# Shaping a nanobody against a viral ACBP domain

A tyrosine on one helix of the target, a viral acyl-CoA-binding protein (ACBP) domain, lies amid the starting nanobody's contacts, flanked by nonpolar and acidic side chains. Nothing here was measured: structures and outcomes alike are computed predictions.

Target: MSSHTDLEIQTTFQRWVDYVKSVIHVKNDDYVIERDVLLDIYANYKQATEGDAPTKAPPVWDPKGRIKHNAWANLRGKSTRQAMLDYIYVVSEAYADGTKALAT

Starting nanobody: QVQLVESGGGLVQAGGSLRLSCAASGREVILLWMGWFRQAQGKEREFVATIRSYRGKTYYTNSVKGRFTISRDDATNTVYLQMNSLKPEDTAIYYCAAGGVGGSGNYRAPEGVDYWGQGTQVTVSS

The predicted pose of the binder on its target:
């Protein structure tokens, strides 16, 4: 029976999404996170919530948009379940300095 | 429910080596990290080493860096601690530890550990 584990993954994914939104909105200076890690967070969030990236890339004059699109597109075919897991893996590592941030 | 079973402890002379193993078992277990703590007589349990699920990153307490190596075999869901250049001060009960997907992710403090093994004694004679 995979439904219990899938529920735990989905519930944990949402808790981390809410936590990340709360800290990114306030200030990124409290967390010094490398760009590649931020892209992993973004890409797995998009893959988990929207599926595969659209085939049309942003225009070349939008280099930030193109970088984010490429990170998302590299996850093409990754399941929602695995994208949620990978999101949890990367954010729990990136925000480990906040120890017990999601405890209780 | 995750069960952690350690093996590999024992008595060794200073300068020697030991390899600890910890097999994780249980119904569809998803872990954020697995690692090792140790407890010397009369002291609190302390962090030794961890391996994280994210990119297999490893972290060590300072006193074991360069001497201990943690590794993981995903096929058997087993974590190893290779302990080289052992010193008498490494004498302790070594506990396998793990954090589940729903936990805090805190691998450095006993309070962040979701699952403990029973422990295995490592004794290093001078």
């Amino acid at each position: 029976m995979s439904s219990h584990t899938d529920l735990e993954i989905q519930t944990t994914f949402q808790r981390w999404v809410d936590y990340v939104k709360s800290v990114i909105h306030v200030k990124n200076d409290d967390y010094v996170i490398e760009r590649d890690v931020l892209l992993d967070i973004y890409a797995n969030y998009k893959q988990a919530t929207e599926g595969d990236a659209p085939t049309k890339a942003p225009p070349v004059w939008d280099p930030k948009g193109r970088i984010k699109h490429n990170a998302w597109a590299n996850l093409r075919g990754k399941s929602t379940r695995q994208a949620m897991l990978d999101y949890i893996y990367v954010v729990s590592e990136a925000y480990a300095d906040g120890t017990k941030a999601l405890a209780t | 429910q995750v069960q952690l079973v350690e093996s590999g402890g024992g008595l060794v002379q200073a300068g020697g080596s030991l390899r600890l193993s910890c097999a994780a078992s249980g119904r569809e277990v998803i872990l954020l990290w697995m690692g090792w703590f140790r407890q010397a007589q009369g002291k609190e349990r302390e962090f030794v080493a961890t391996i994280r699920s994210y990119r297999g990153k490893t972290y060590y307490t300072n006193s074991v860096k360069g001497r201990f190596t943690i590794s993981r075999d995903d096929a058997t869901n087993t974590v190893y601690l290779q302990m080289n250049s052992l010193k008498p001060e490494d004498t302790a009960i070594y506990y396998c530890a793990a954090g589940g997907v729903g936990g805090s992710g805190n691998y450095r403090a006993p309070e962040g550990v979701d699952y403990w093994g029973q422990g295995t004694q490592v004794t290093v004679s001078s």

Numbering is sequential along each chain. Every variant changes the nanobody and is compared with the baseline, the best design so far.

## Variant 1

Problem: In CDR1, Leu32 rests against target Tyr89. Which binds more tightly, Leu32Phe or the baseline?

Solution: The baseline, by a wide predicted margin. The variant has no reliable pose, perhaps because the larger ring cannot fit beside the tyrosine.

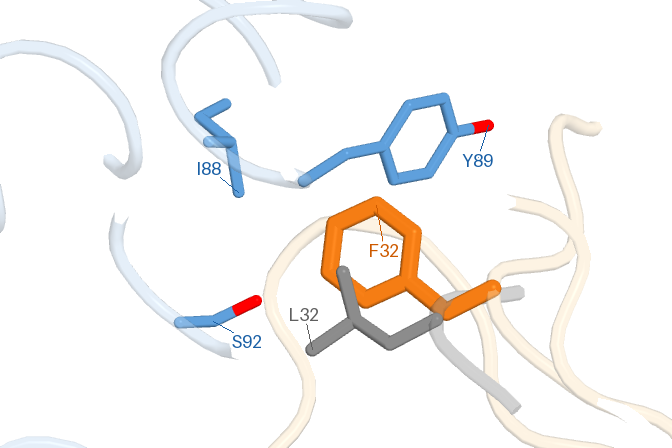
Leu32Phe near target Ile88, Tyr89 and Ser92, with the old side chain gray, the new orange and the target blue. In every panel, a dashed line is a polar contact in that particular model; a bond that most other predictions lack is treated as absent in the text.

## Variant 2

Problem: Ile30 in CDR1 contacts target Thr5, Ile9, Leu85 and Tyr89. Is Ile30Pro likely to make the binder stickier?

Solution: Yes, it is predicted to be stickier and becomes the baseline. Proline keeps only Thr5 and Leu85, so the benefit may come from stiffening the loop.

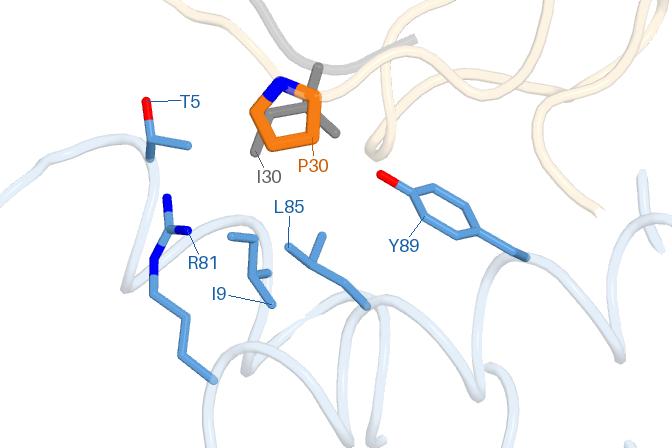
Ile30Pro near target Thr5, Ile9, Leu85 and Tyr89.

## Variant 3

Problem: Gly103 in CDR3 has no lasting target contact. What is Gly103Pro likely to do to binding?

Solution: Diminish it greatly, in the prediction. No dependable pose emerges, suggesting that the loop needs a backbone shape proline forbids.

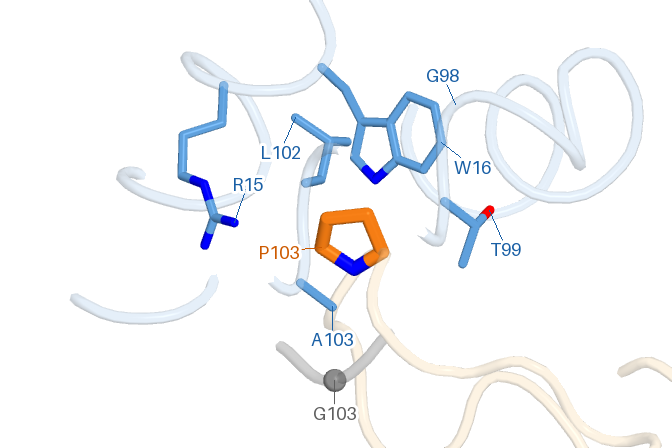
Gly103Pro overlaid on the baseline pose, near target Arg15, Trp16 and Leu102.

## Variant 4

Problem: Leu31 in CDR1 only grazes target Tyr89. After Leu31Tyr, does the binder attach better?

Solution: No, predicted attachment is about as before, and the baseline stays. The new ring also just brushes Tyr89, so its bulk probably goes unused.

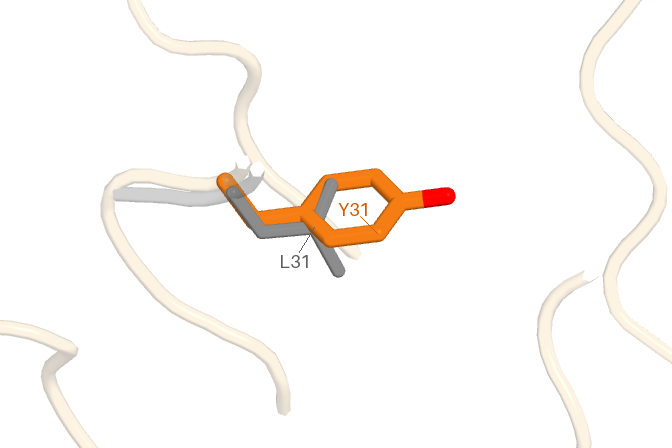
Leu31Tyr, with no target residue close enough to draw.

## Variant 5

Problem: Tyr54 in CDR2 hydrogen-bonds to target Asp40 and lies against Tyr89, Val90 and Glu93. Is the binder improved by Tyr54Phe?

Solution: It appears not; predicted binding worsens. Phenylalanine retains Tyr89 and Val90 but loses Asp40 and Glu93. The missing hydroxyl likely anchors the ring to the acidic patch.

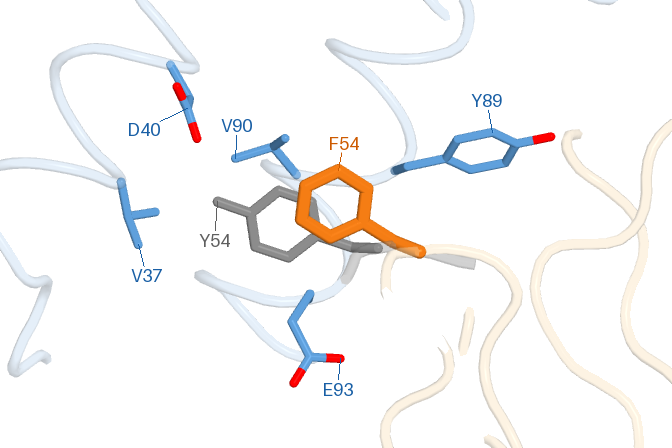
Tyr54Phe near target Asp40, Tyr89, Val90 and Glu93.

## Variant 6

Problem: Leu32 leans on target Tyr89. Should Leu32Val be a priority for making?

Solution: No, predicted binding falls. Valine still touches Tyr89 but, being shorter, may fill the space less well. With phenylalanine also unfavorable, leucine seems a close fit.

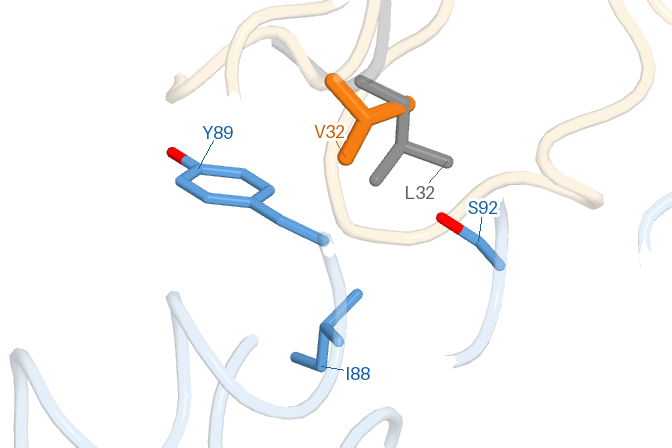
Leu32Val near target Ile88, Tyr89 and Ser92.

## Variant 7

Problem: Val101 in CDR3 sits against target Leu85 and Ile88. Which binds more tightly, Val101Thr or the baseline?

Solution: The baseline is predicted to, by far, and the variant's placement is uncertain. Threonine has valine's shape, so the likely cost is a hydroxyl pressed against a greasy patch.

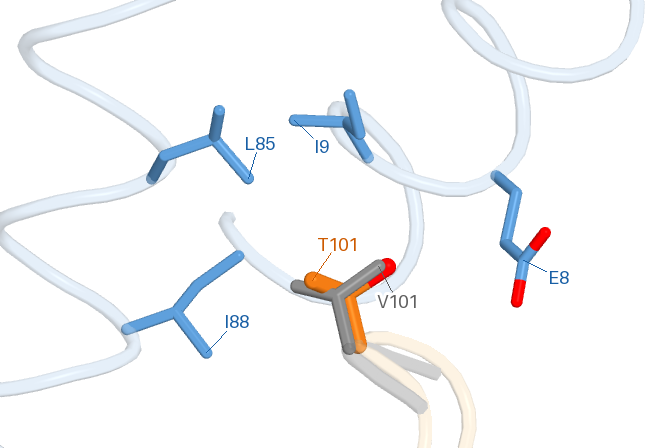
Val101Thr near target Leu85 and Ile88.

## Variant 8

Problem: Ser53 in CDR2 touches target Tyr89. Is Ser53Arg likely to make the binder stickier?

Solution: Yes, it is expected to be stickier and is carried forward. Arginine touches the same tyrosine, so contacts alone do not explain the gain. Its long, charged side chain may suit an aromatic ring on an acidic surface.

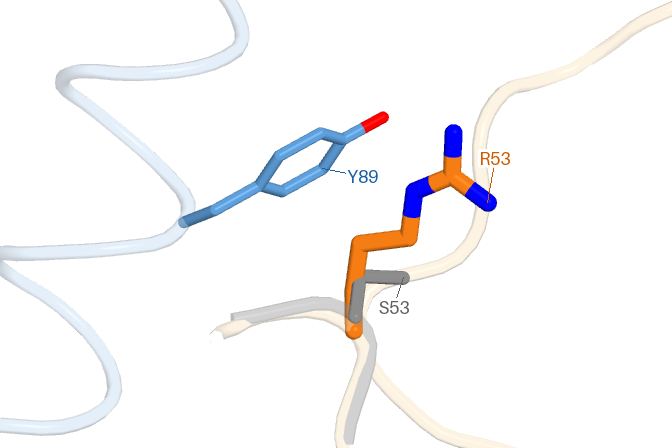
Ser53Arg beside target Tyr89.

## Variant 9

Problem: Glu28 in CDR1 touches target Met1 and hydrogen-bonds through its backbone to Thr5. In CDR2, Arg53 meets target Tyr89, and Tyr59 hydrogen-bonds to target Glu93. What are Glu28Ser, Arg53Gly and Tyr59Val together likely to do?

Solution: Sharply diminish predicted binding, leaving no trustworthy pose. Three contacting side chains shrink at once, so none can be singled out.

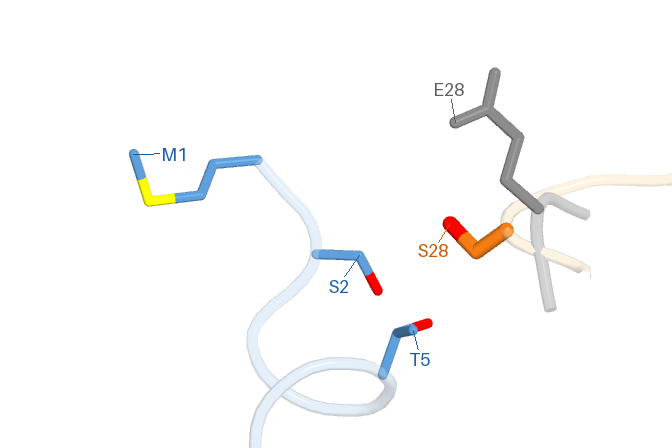
Glu28Ser near target Met1, Ser2 and Thr5.

## Variant 10

Problem: Pro30 now rests on target Leu85. After Pro30Ile, does the binder attach better?

Solution: No, it is predicted to attach far less well. Isoleucine reaches Thr5 and Leu85, but the pose moves and binder Arg52 loses its salt bridge to target Glu93. Proline may help hold the whole binder in position.

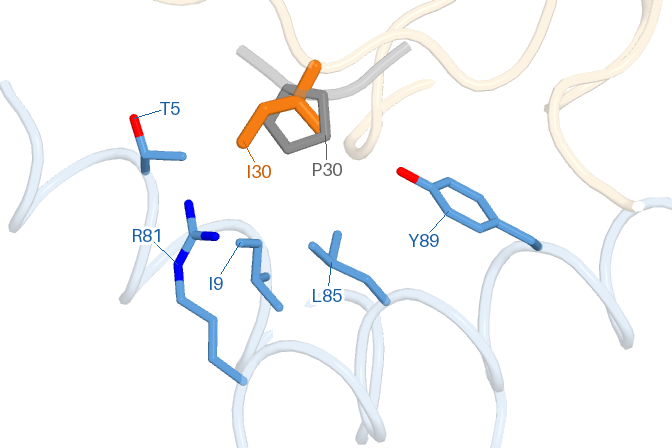
Pro30Ile near target Thr5, Ile9, Leu85 and Tyr89.

## Variant 11

Problem: Leu31 skims target Tyr89, while in CDR3 Gly102 skims target Glu8 and Thr12, and Gly103 target Leu102. Is the binder improved by Leu31Thr, Gly102Glu and Gly103Asn?

Solution: It appears not; predicted binding worsens greatly. The new residues make only glancing contacts, and binder Arg52 loses its hydrogen bond to target Ser92. Repulsion between the new glutamate and Glu8 is plausible but not isolated.

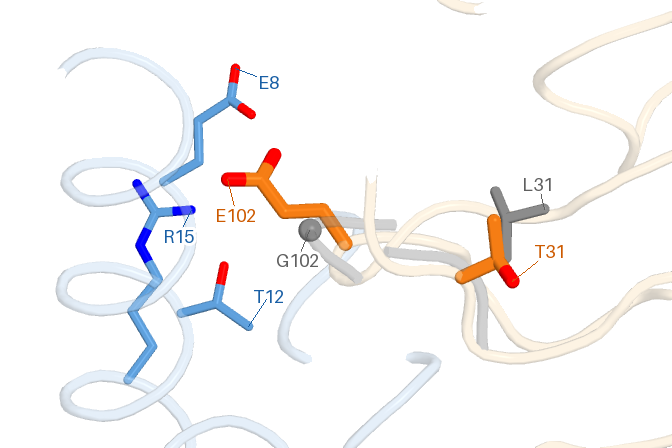
Gly102Glu and Leu31Thr, with target Glu8, Thr12 and Arg15.

## Variant 12

Problem: Gly102 lightly brushes target Glu8 and Thr12. Should Gly102Ala be a priority?

Solution: There is no particular reason; predicted binding is about unchanged, and the baseline stays. The methyl group settles against Glu8, apparently fitting without adding much.

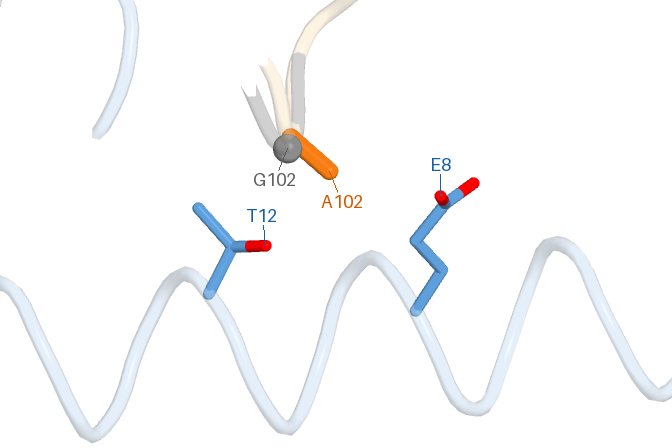
Gly102Ala near target Glu8 and Thr12.

## Variant 13

Problem: Ala109 in CDR3 makes no consistent target contact. Which binds more tightly, Ala109Ser or the baseline?

Solution: Neither; they look equivalent in the prediction, so alanine stays. Serine also remains clear of the target, which probably explains the tie.

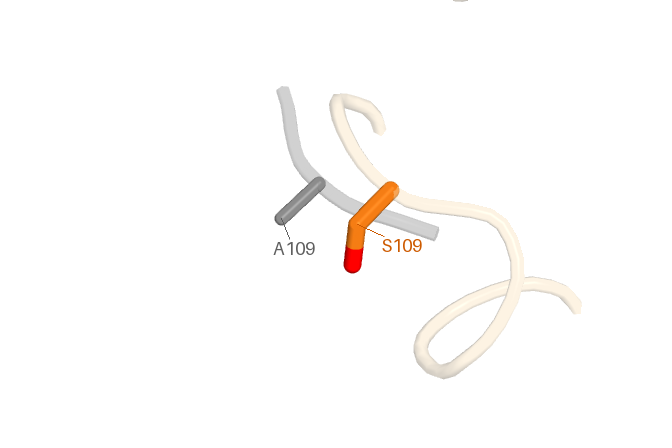
Ala109Ser, with no target residue close enough to draw.

## Variant 14

Problem: Tyr54 contacts target Val37, Tyr89, Val90 and Glu93 and hydrogen-bonds to Asp40. Is Tyr54His likely to make the binder stickier?

Solution: No, it is predicted to be much less sticky. Histidine keeps only Tyr89 and Val90. It can donate a hydrogen bond but is probably too short to reach Asp40.

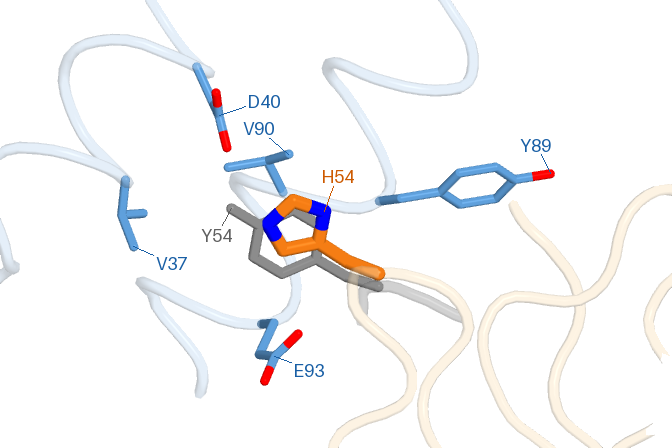
Tyr54His near target Val37, Asp40, Tyr89, Val90 and Glu93.

## Variant 15

Problem: Arg27 in CDR1 grazes target Met1. Arg52 in CDR2 bonds to target Ser92's backbone and forms a salt bridge with Glu93, while Tyr54 bonds to target Asp40. What are Arg27Lys, Arg52Thr and Tyr54Phe likely to do?

Solution: Greatly diminish predicted binding. Threonine hydrogen-bonds to Glu93, but the salt bridge and the Ser92 and Asp40 bonds vanish, and lysine finds no steady partner. Tyr54Phe is unfavorable alone; the others' shares are unknown.

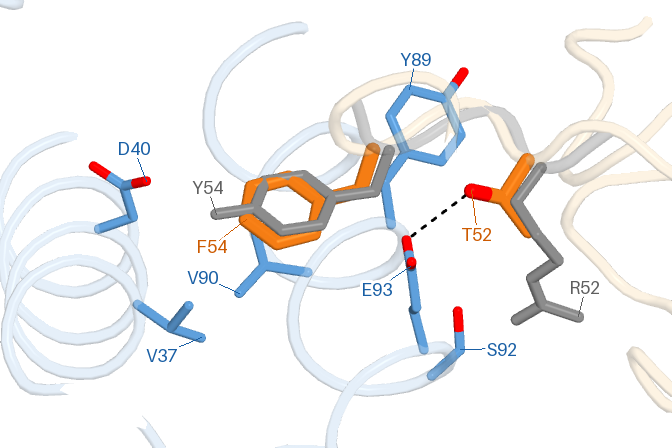
Tyr54Phe and Arg52Thr near target Asp40, Tyr89, Ser92 and Glu93.

## Variant 16

Problem: Pro30 touches target Leu85, and Leu32 and Arg53 both touch target Tyr89. After Pro30Val, Leu32Asn and Arg53Phe, does the binder attach better?

Solution: No, predicted attachment is far weaker, and the pose shifts. Asparagine keeps Tyr89 and gains a hydrogen bond to target Ser92, but valine makes only faint contacts and phenylalanine none that last. One new bond seemingly cannot offset the disturbed packing.

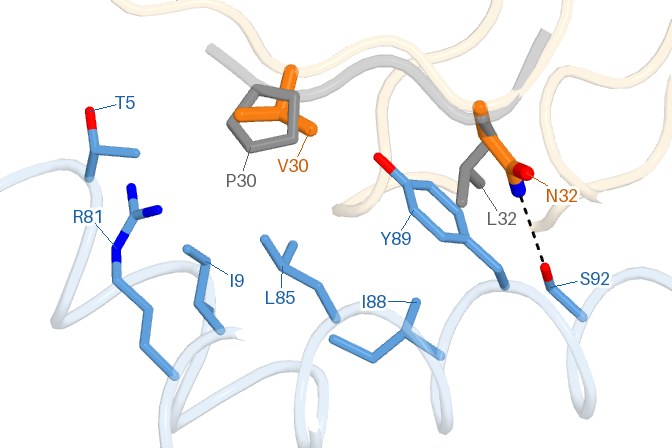
Pro30Val and Leu32Asn near target Thr5, Leu85, Tyr89 and Ser92.

## Variant 17

Problem: In CDR3, Gly102 skims target Glu8 and Thr12, while Tyr107 and Arg108 lack steady contacts. Is the binder improved by Gly102Ala, Tyr107Ser and Arg108Ile?

Solution: It appears so; predicted binding rises, and all three are kept. In a shifted pose, alanine meets Glu8 and its backbone hydrogen-bonds to target Arg15. Serine grazes target Thr99, and isoleucine lies against target Gly98 and Thr99. Gly102Ala alone is neutral, so the gain probably needs one or both of the other changes.

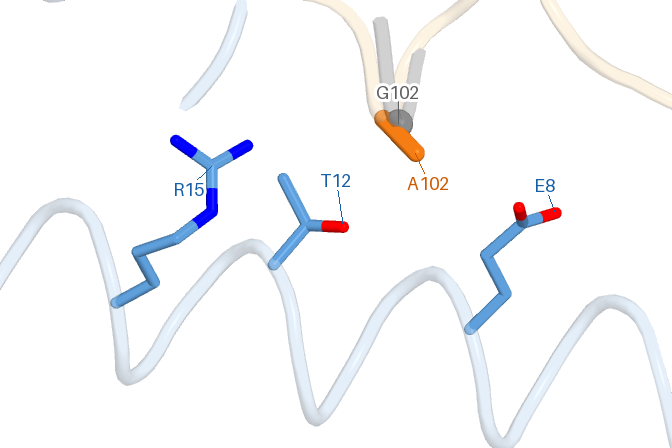
Gly102Ala near target Glu8, Thr12 and Arg15.

## Variant 18

Problem: Arg53 contacts target Tyr89, Arg55 in CDR2 forms salt bridges with target Asp36 and Asp40, and Gly103 grazes target Arg15. Should Arg53Pro, Arg55His and Gly103Lys together be a priority?

Solution: No, predicted binding falls steeply, with no reliable pose. Lost charge pairing, a constrained CDR2 and a lysine near Arg15 could each contribute.

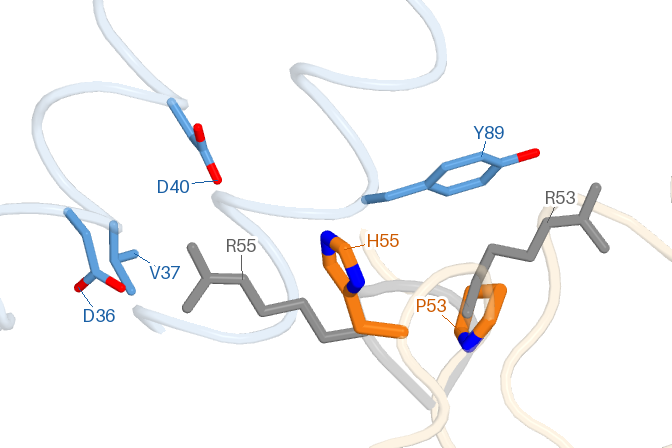
Arg55His and Arg53Pro overlaid on the baseline pose, near target Asp36, Asp40 and Tyr89.

## What the target wants

Variant 17 is best overall, carrying Ile30Pro, Ser53Arg, Gly102Ala, Tyr107Ser and Arg108Ile. Its interface is confidently modelled, and it is predicted to bind far better than the start.

Final nanobody: QVQLVESGGGLVQAGGSLRLSCAASGREVPLLWMGWFRQAQGKEREFVATIRRYRGKTYYTNSVKGRFTISRDDATNTVYLQMNSLKPEDTAIYYCAAGGVAGSGNSIAPEGVDYWGQGTQVTVSS

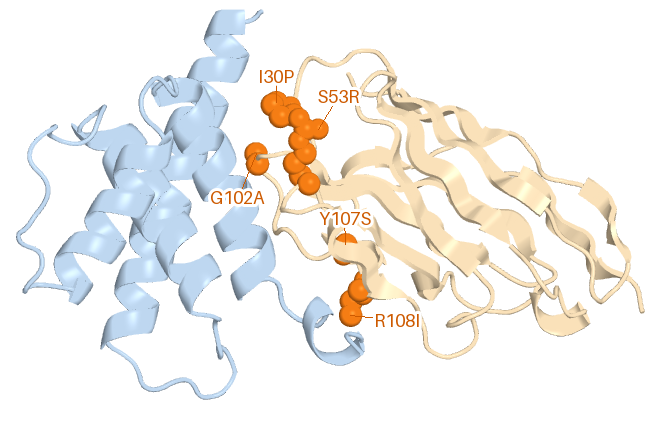
The final complex, with the target pale blue, the binder pale orange and side chains that differ from the start as orange spheres.

Around target Tyr89, the predictions favor leucine at binder position 32 and arginine at 53. For the nonpolar patch of target Leu85 and Ile88, they favor proline at 30 and valine at 101.

The target's acidic residues suit hydrogen-bond donors and positive charges. Binder Tyr54 reaches Asp40, Arg55 pairs with Asp36 and Asp40, and Arg52 and Tyr59 engage Glu93, though of these only Tyr54 is tested alone. In CDR3, the predictions favor Ala102, Ser107 and Ile108 as a group, extending contact to target Arg15, Gly98 and Thr99.

They disfavor resizing binder Leu32, restoring isoleucine at 30, replacing Tyr54 with phenylalanine or histidine, adding a hydroxyl at 101 and placing proline at 103.